Side-chain swaps in a nanobody against a Conexibacter endonuclease domain-containing protein

A tryptophan on a loop is the most distinctive residue of the site examined here, a patch of helix, strand and loop on an endonuclease domain-containing protein from Conexibacter. The binder is a 116-residue nanobody. All structures and binding outcomes below are computed predictions, and none is measured.

Target sequence, possibly one domain of the protein: MVRHHELPRPQTNAIVHGREVDAWWPSARLAVELDGWQDHGTRRAFQRDREKANSLAERGVTLLRFTHHDTVDRPAAVAGQISRMLERAASS

Starting nanobody: QVQLVESGGGLVRTGGSLRLSCAASGSISGLSIMKWYRQAPGLQREWIATIFFNGGTSYASSVEGRFTGSRENEETVYLYLNNLEPEDTAVYYCEVIDLLTGRTYWGQGTQVTVSS

Computed backbone of the complex, before any changes:
Amino acid sequence: MVRHHELPRPQTNAIVHGREVDAWWPSARLAVELDGWQDHGTRRAFQRDREKANSLAERGVTLLRFTHHDTVDRPAAVAGQISRMLERAASS
Amino acid sequence: QVQLVESGGGLVRTGGSLRLSCAASGSISGLSIMKWYRQAPGLQREWIATIFFNGGTSYASSVEGRFTGSRENEETVYLYLNNLEPEDTAVYYCEVIDLLTGRTYWGQGTQVTVSS
């Protein structure tokens, strides 16, 4: 199915296979997270992020991660990437 | 058509508090970022706060610790202004970035005046 006028709305602050994600589209198996500079720069934070990403990937979840700067400075690019992923899922 | 309406401004004494609100009159997605700006007379508009769709917040150094933003629901955010100083006198604006559509919306502003 191809969507031409409205994209589905996500579930925000969702739990997906025991992991919290910032936005979740169940039918597309797409998750989105915002990275903060405060969550980077520690070894524990990097390990936790890697383990989450691997766990979700093992379960067939696509995880997109954006910085806060991406969402503020390049919102059209963020929206474009999300829409392309949603369209891809709808046509498979 | 989304229109944003800021409200809650007014006259307050130094040290006082106000709660500003920004409400959308149309449909915006829950995947949106709401930002607060202010503009004092004769100065350029200054970013002061951002409220992300996951509930995260970010603040300009000039207001950090005094201002707190929160998201009430998909269509409404608040900005709590505490320990106000005369330098906080400005028109306060809300901007919404809808990350699902890539569209951006602005309100017309609400006046905050802090008397000494």
């Amino acid at each position: 199915m191809v969507r031409h006028h409205e994209l589905p709305r996500p579930q925000t602050n969702a739990i997906v296979h025991g992991r919290e994600v910032d936005a979740w589209w169940p039918s597309a198996r797409l998750a989105v997270e915002l990275d903060g500079w405060q969550d980077h720069g520690t070894r524990r934070a990097f390990q936790r992020d890697r383990e989450k990403a691997n766990s979700l990937a093992e379960r067939g979840v696509t995880l997109l991660r954006f910085t806060h700067h991406d969402t503020v400075d390049r919102p059209a690019a963020v929206a474009g990437q999300i829409s392309r992923m949603l369209e891809r899922a709808a046509s498979s | 058509q989304v229109q944003l309406v800021e409200s809650g401004g007014g006259l307050v004494r130094t040290g006082g508090s106000l709660r500003l609100s920004c409400a959308a009159s149309g449909s915006i997605s829950g995947l949106s970022i709401m930002k607060w700006y202010r503009q004092a007379p004769g100065l350029q508009r200054e970013w002061i706060a951002t409220i992300f769709f996951n509930g995260g917040t970010s603040y300009a150094s000039s207001v950090e610790g005094r201002f707190t933003g929160s998201r009430e629901n998909e269509e409404t955010v608040y900005l709590y202004l505490n320990n106000l100083e005369p330098e906080d006198t400005a028109v306060y604006y809300c901007e919404v970035i809808d990350l699902l559509t890539g569209r951006t919306y602005w309100g017309q502003g609400t006046q905050v005046t802090v008397s000494s």

Residues are numbered sequentially along each chain, with no antibody numbering scheme. Every swap is in the nanobody, and each round is compared with the parent sequence, the best design up to that point.

Round 1 changes phenylalanine 52 to tryptophan in CDR2, where the phenyl ring rests against target Leu34, His68 and Val72. The swap produces a predicted gain in binding and is carried forward. Trp52 keeps those contacts, reaches target Trp37 and hydrogen bonds to target Thr71. The indole probably helps by offering both a broader face and a hydrogen-bond donor.

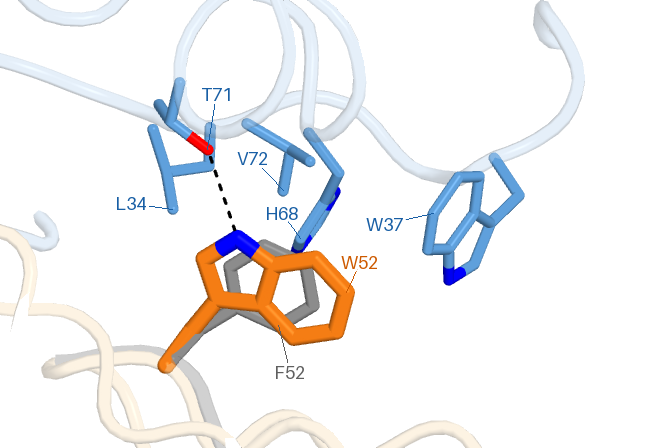
Phenylalanine 52 to tryptophan near target Leu34, Trp37, His68, Thr71 and Val72, with the old side chain gray, the new one orange and target residues blue. Each close-up shows one of several predicted models, with close polar atoms joined by dashes; the text counts only contacts that most of the models share.

Round 2 pairs tryptophan 52 to isoleucine, replacing that indole, with threonine 57 to valine, at a CDR2 position without steady target contact. With both, the modelled association deteriorates sharply. Ile52 retains target Leu34 and Trp37 but loses His68, Val72 and the Thr71 hydrogen bond, while Val57 only grazes Trp37. The shorter reach at 52 is the likelier cause.

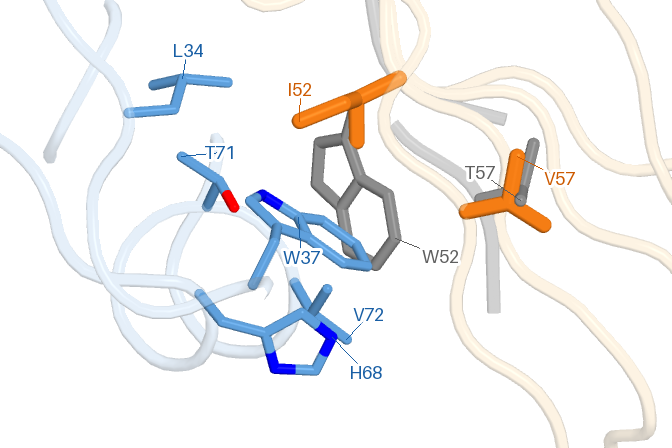
Tryptophan 52 to isoleucine and threonine 57 to valine, with target Leu34, Trp37, His68, Thr71 and Val72.

Round 3 changes leucine 99 to isoleucine and leucine 100 to threonine in CDR3. Leu99 lies against target Thr71 and Pro75, and Leu100 against target Leu7. Versus the parent sequence, the variant is predicted to bind far worse, and it has no reliable placement on the target. Both new side chains branch close to the backbone, which may distort the loop.

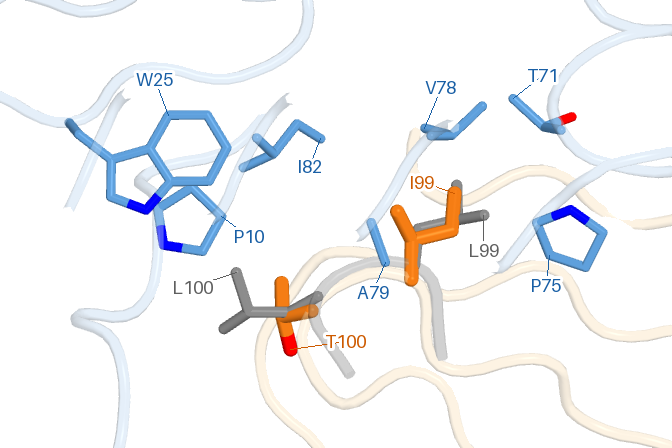
Leucine 99 to isoleucine and leucine 100 to threonine, laid onto the parent's pose near target Trp25, Thr71 and Pro75.

Round 4 combines phenylalanine 53 to valine, serine 58 to phenylalanine and leucine 99 to tryptophan. In CDR2, Phe53 touches target Asp22 and Leu34, and Ser58 touches target Trp37; Leu99 meets target Thr71 and Pro75. This binder is expected to bind much more weakly than the parent sequence. Its position is uncertain, so the three size changes cannot be judged separately.

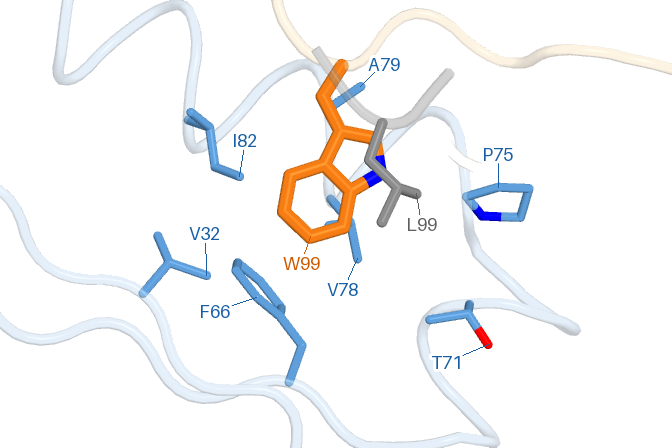
Leucine 99 to tryptophan, with target Thr71, Pro75 and Val78.

Round 5 changes isoleucine 33 to proline in CDR1, where the side chain contacts target Thr71. The prediction is a large setback, with no dependable bound arrangement. Proline removes a backbone hydrogen-bond donor and restricts the chain, which could disturb the base of the loop.

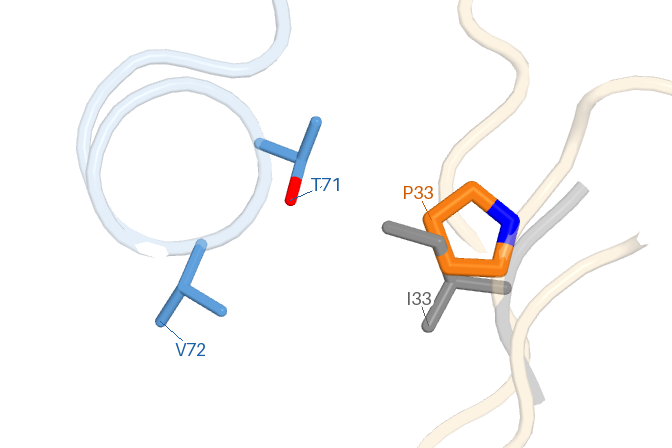
Isoleucine 33 to proline, with target Thr71 and Val72.

Round 6 changes serine 32 to asparagine and leucine 100 to methionine. Ser32 in CDR1 has no lasting target contact, and Leu100 touches target Leu7. The pair produces a computed gain in binding, and both swaps enter the parent sequence. Asn32 also stays clear of the target, whereas Met100 settles against target Trp25. Flexible, sulfur-bearing methionine suits aromatic faces, a plausible explanation, although neither swap is tested alone.

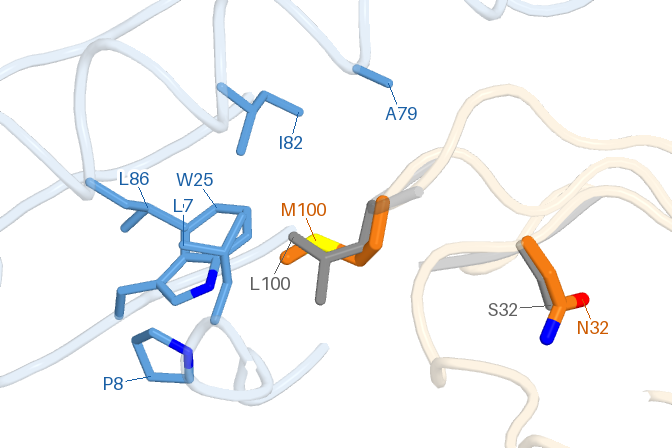
Leucine 100 to methionine and serine 32 to asparagine, with target Leu7, Pro8 and Trp25.

Round 7 combines phenylalanine 53 to lysine, asparagine 54 to serine and glycine 102 to leucine. Phe53 contacts target Asp22 and Leu34, Asn54 hydrogen bonds to that aspartate, and Gly102 in CDR3 skims target Pro75, Ala76 and Ala79. With these swaps, predicted association deteriorates greatly, and no convincing complex emerges. The missing ring, the shorter polar side chain or crowding against the target helix could each contribute.

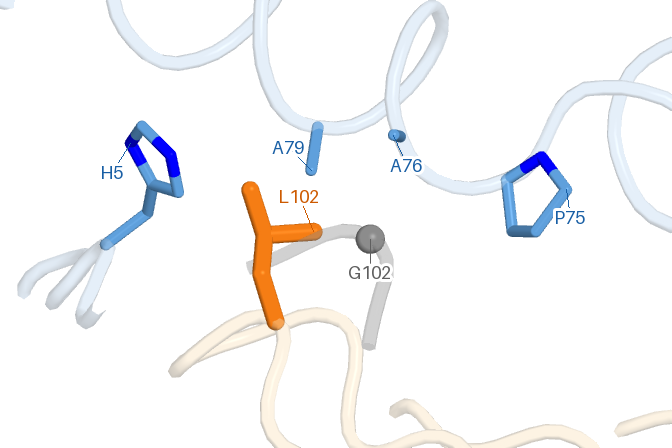
Glycine 102 to leucine, with target Pro75, Ala76 and Ala79.

Round 8 changes isoleucine 33 to leucine and leucine 99 to proline. Ile33 now touches target Thr71 and Val72, and Leu99 touches target Thr71 and Pro75. Versus the parent sequence, the variant binds far worse in the model and finds no well-defined position. Proline may bend CDR3 unfavorably, though Leu33 could share the blame.

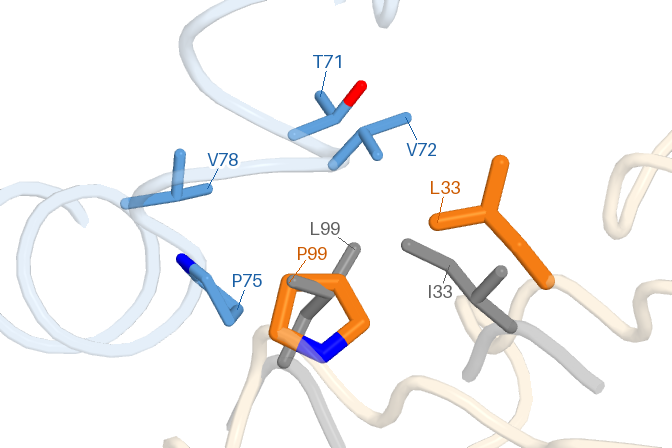
Leucine 99 to proline and isoleucine 33 to leucine, with target Thr71, Val72, Pro75 and Val78.

Round 9 evaluates phenylalanine 53 to glutamine, replacing the ring that lies on target Asp22 and Leu34. This binder is predicted to bind much more weakly than the parent sequence. Gln53 touches target Thr12 and Asp22 and hydrogen bonds to Asn13, but leaves Leu34. Binder Trp52 also loses target Leu34, and binder Leu31 loses target Pro10 and Trp25. New contacts elsewhere apparently cannot repay this disrupted nonpolar packing.

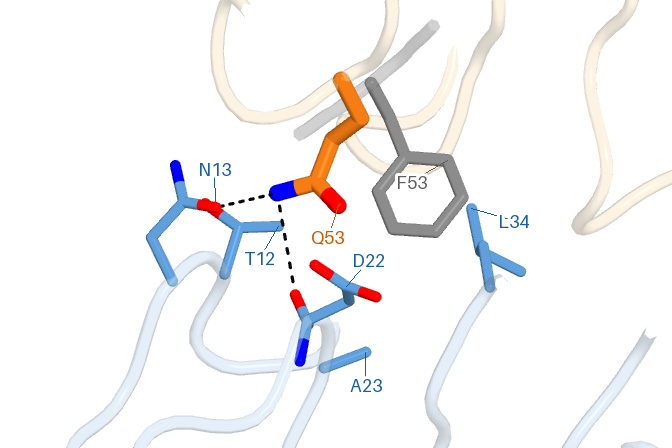
Phenylalanine 53 to glutamine, with target Thr12, Asn13, Asp22 and Leu34.

Round 10 changes serine 29 to tyrosine in CDR1, where the serine brushes target Arg9. For predicted binding this is a wash, and the parent sequence stands. Tyr29 lies against target Arg9 and hydrogen bonds to the backbone of target Leu7, while binder Leu31 loses target Pro10. The gains and the loss may cancel.

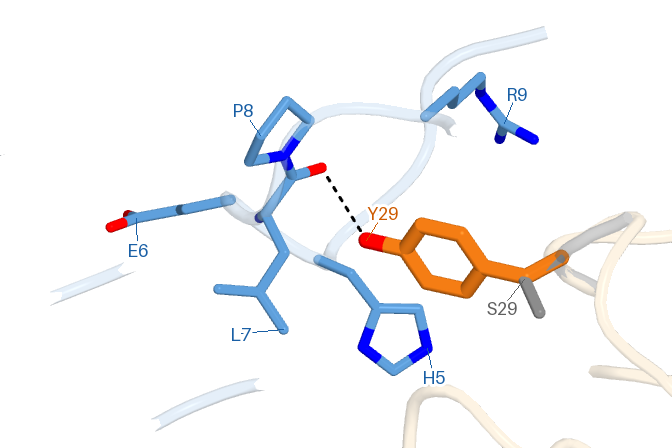
Serine 29 to tyrosine, with target Leu7, Pro8 and Arg9.

Round 11 combines isoleucine 33 to valine, threonine 57 to methionine and glycine 102 to alanine. Ile33 contacts target Thr71 and Val72, Thr57 has no steady partner, and Gly102 skims target Pro75, Ala76 and Ala79. Together the swaps produce a predicted gain in binding, and all are kept. Val33 makes lighter contact, Met57 grazes target Trp37, and Ala102 rests on target Ala76. Binder Phe53 adds target Thr12 and a backbone hydrogen bond to Asn13, and binder Ile97 adds target Val72. The nanobody may seat more closely, but no single swap can be credited.

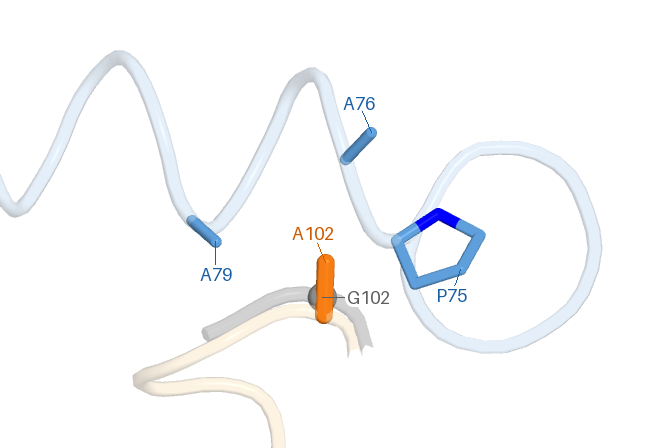
Glycine 102 to alanine, with target Pro75, Ala76 and Ala79.

Round 12 changes asparagine 54 to glutamine and alanine 102 to glycine. Asn54 hydrogen bonds to target Asp22, and Ala102 touches target Ala76. With the pair, computed association falls steeply and the placement becomes unreliable. Earlier parents accommodate Gly102, so suspicion falls mainly on Gln54, whose extra methylene may misplace the amide.

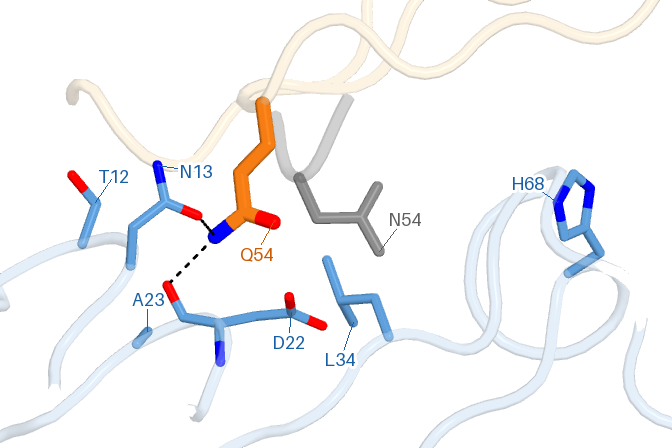
Asparagine 54 to glutamine, with target Asn13, Asp22 and Leu34.

Round 13 changes phenylalanine 53 to aspartate, removing a ring that now contacts target Thr12, Asp22 and Leu34. Versus the parent sequence, the variant is expected to bind far worse. Asp53 hardly reaches target Asp22 and Leu34, and binder Ile97 loses target Val72. As with glutamine, lost nonpolar surface is the likely cause, perhaps compounded by repulsion between the aspartates.

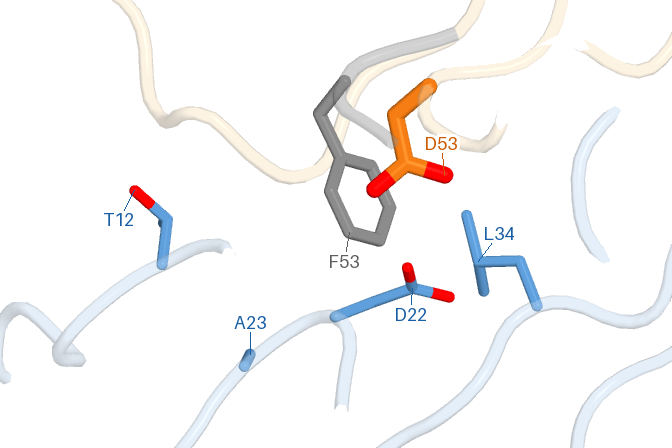
Phenylalanine 53 to aspartate, with target Thr12, Asp22 and Leu34.

Round 14 evaluates phenylalanine 53 to valine, methionine 57 to phenylalanine and alanine 102 to tryptophan. Phe53 holds the contacts just described, Met57 grazes target Trp37, and Ala102 meets target Ala76. This binder is modelled as binding much more weakly than the parent sequence, without a credible bound position. Valine may be too small at 53, or either new ring too bulky.

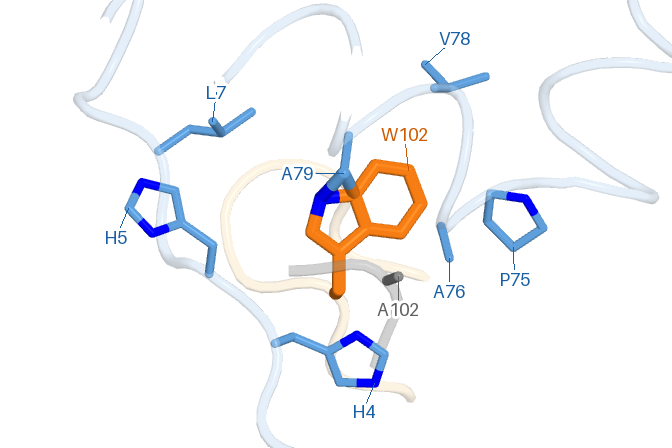
Alanine 102 to tryptophan, with target Pro75, Ala76 and Ala79.

Round 15 changes leucine 99 to phenylalanine, at the contact with target Thr71 and Pro75. The swap is a major predicted setback and leaves the nanobody without a clear docking position. Since leucine and phenylalanine are both hydrophobic, shape probably matters here.

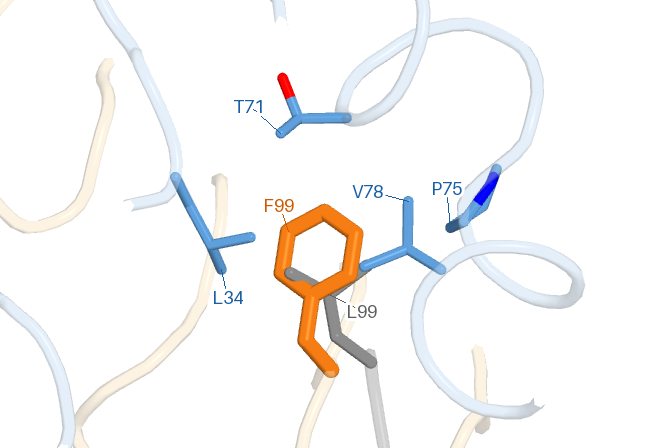
Leucine 99 to phenylalanine, with target Leu34, Thr71, Pro75 and Val78.

Round 16 changes leucine 31 to isoleucine and tryptophan 52 to alanine. Leu31 in CDR1 touches target Pro10 and Trp25, while Trp52 spans target Leu34, Trp37, His68, Thr71 and Val72. The pair produces a large loss in predicted binding. Of those partners, Ile31 keeps only Trp25 and Ala52 only Trp37, and binder Phe53 loses its hydrogen bond to target Asn13. Removing the indole probably costs most, consistent with round 2, though neither round isolates it.

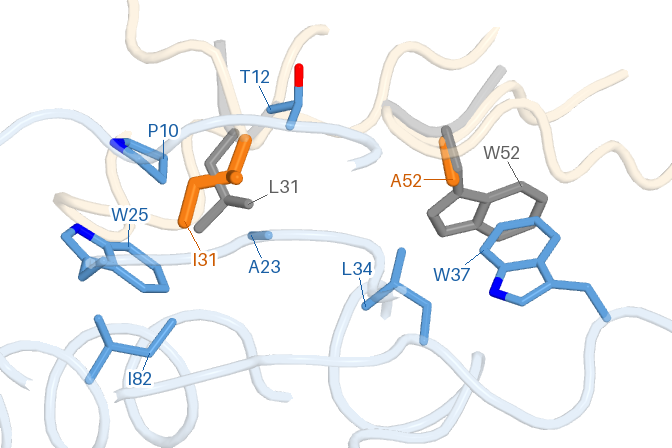
Leucine 31 to isoleucine and tryptophan 52 to alanine, with target Pro10, Trp25, Leu34 and Trp37.

Round 17 changes leucine 99 to tyrosine, again beside target Thr71 and Pro75. With this swap, the modelled association deteriorates severely, and no trustworthy complex results. As with phenylalanine, a flat ring seems a poor substitute for leucine's branched tip.

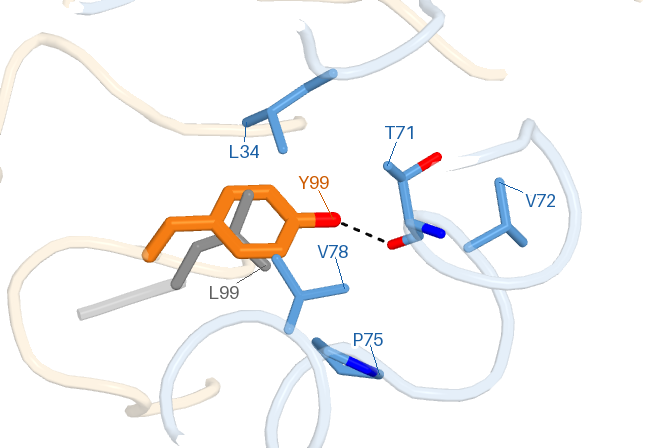
Leucine 99 to tyrosine, with target Thr71, Val72, Pro75 and Val78.

Round 18 changes isoleucine 97 to threonine in CDR3, where the side chain contacts target Val72 and Pro75. Versus the parent sequence, the variant is predicted to bind about equally well, and it is not adopted. Thr97 keeps only Pro75, but binder Lys35 picks up target Val72 and binder Glu74 hydrogen bonds to target Thr12, which may compensate.

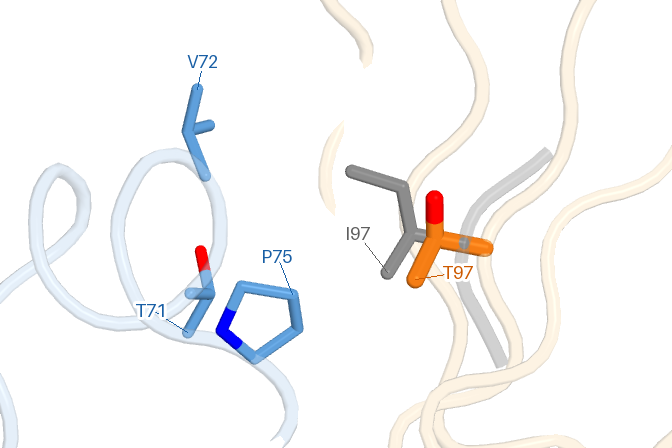
Isoleucine 97 to threonine, with target Thr71, Val72 and Pro75.

The best design overall comes from round 11 and carries Asn32, Val33, Trp52, Met57, Met100 and Ala102. Its interface is confidently modelled, and it is predicted to bind far better than the starting nanobody.

Final sequence: QVQLVESGGGLVRTGGSLRLSCAASGSISGLNVMKWYRQAPGLQREWIATIWFNGGMSYASSVEGRFTGSRENEETVYLYLNNLEPEDTAVYYCEVIDLMTARTYWGQGTQVTVSS

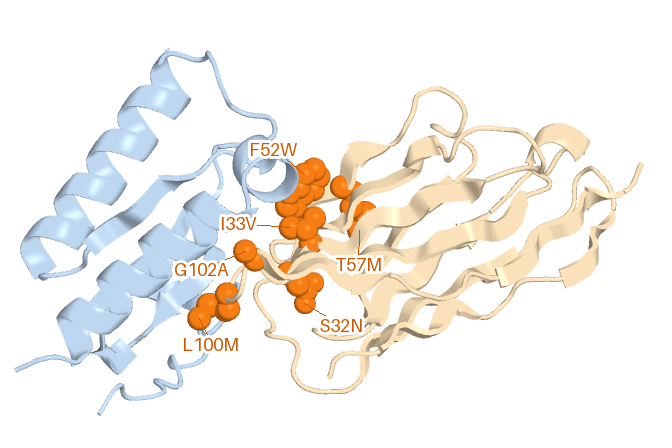
The final complex, with the target pale blue, the binder pale orange and side chains that differ from the start as orange spheres.

The predictions favor an interface carried by two neighboring CDR2 aromatics and a CDR3 leucine. Binder position 52 suits tryptophan, which bridges target Leu34, Trp37, His68 and Val72 and hydrogen bonds to Thr71. Position 53 favors phenylalanine over target Thr12, Asp22 and Leu34, and position 99 favors leucine against target Thr71 and Pro75. With less certainty, because the evidence comes from combined swaps, they favor Asn54 bonding to target Asp22, Leu31 and Met100 beside target Trp25, and a small Ala102 against target Ala76. Binder positions 29 and 97 tolerate the one alternative tried at each. The predictions argue against polar or charged side chains at 53, aromatic rings at 99, proline at 33 and, probably, smaller side chains at 52.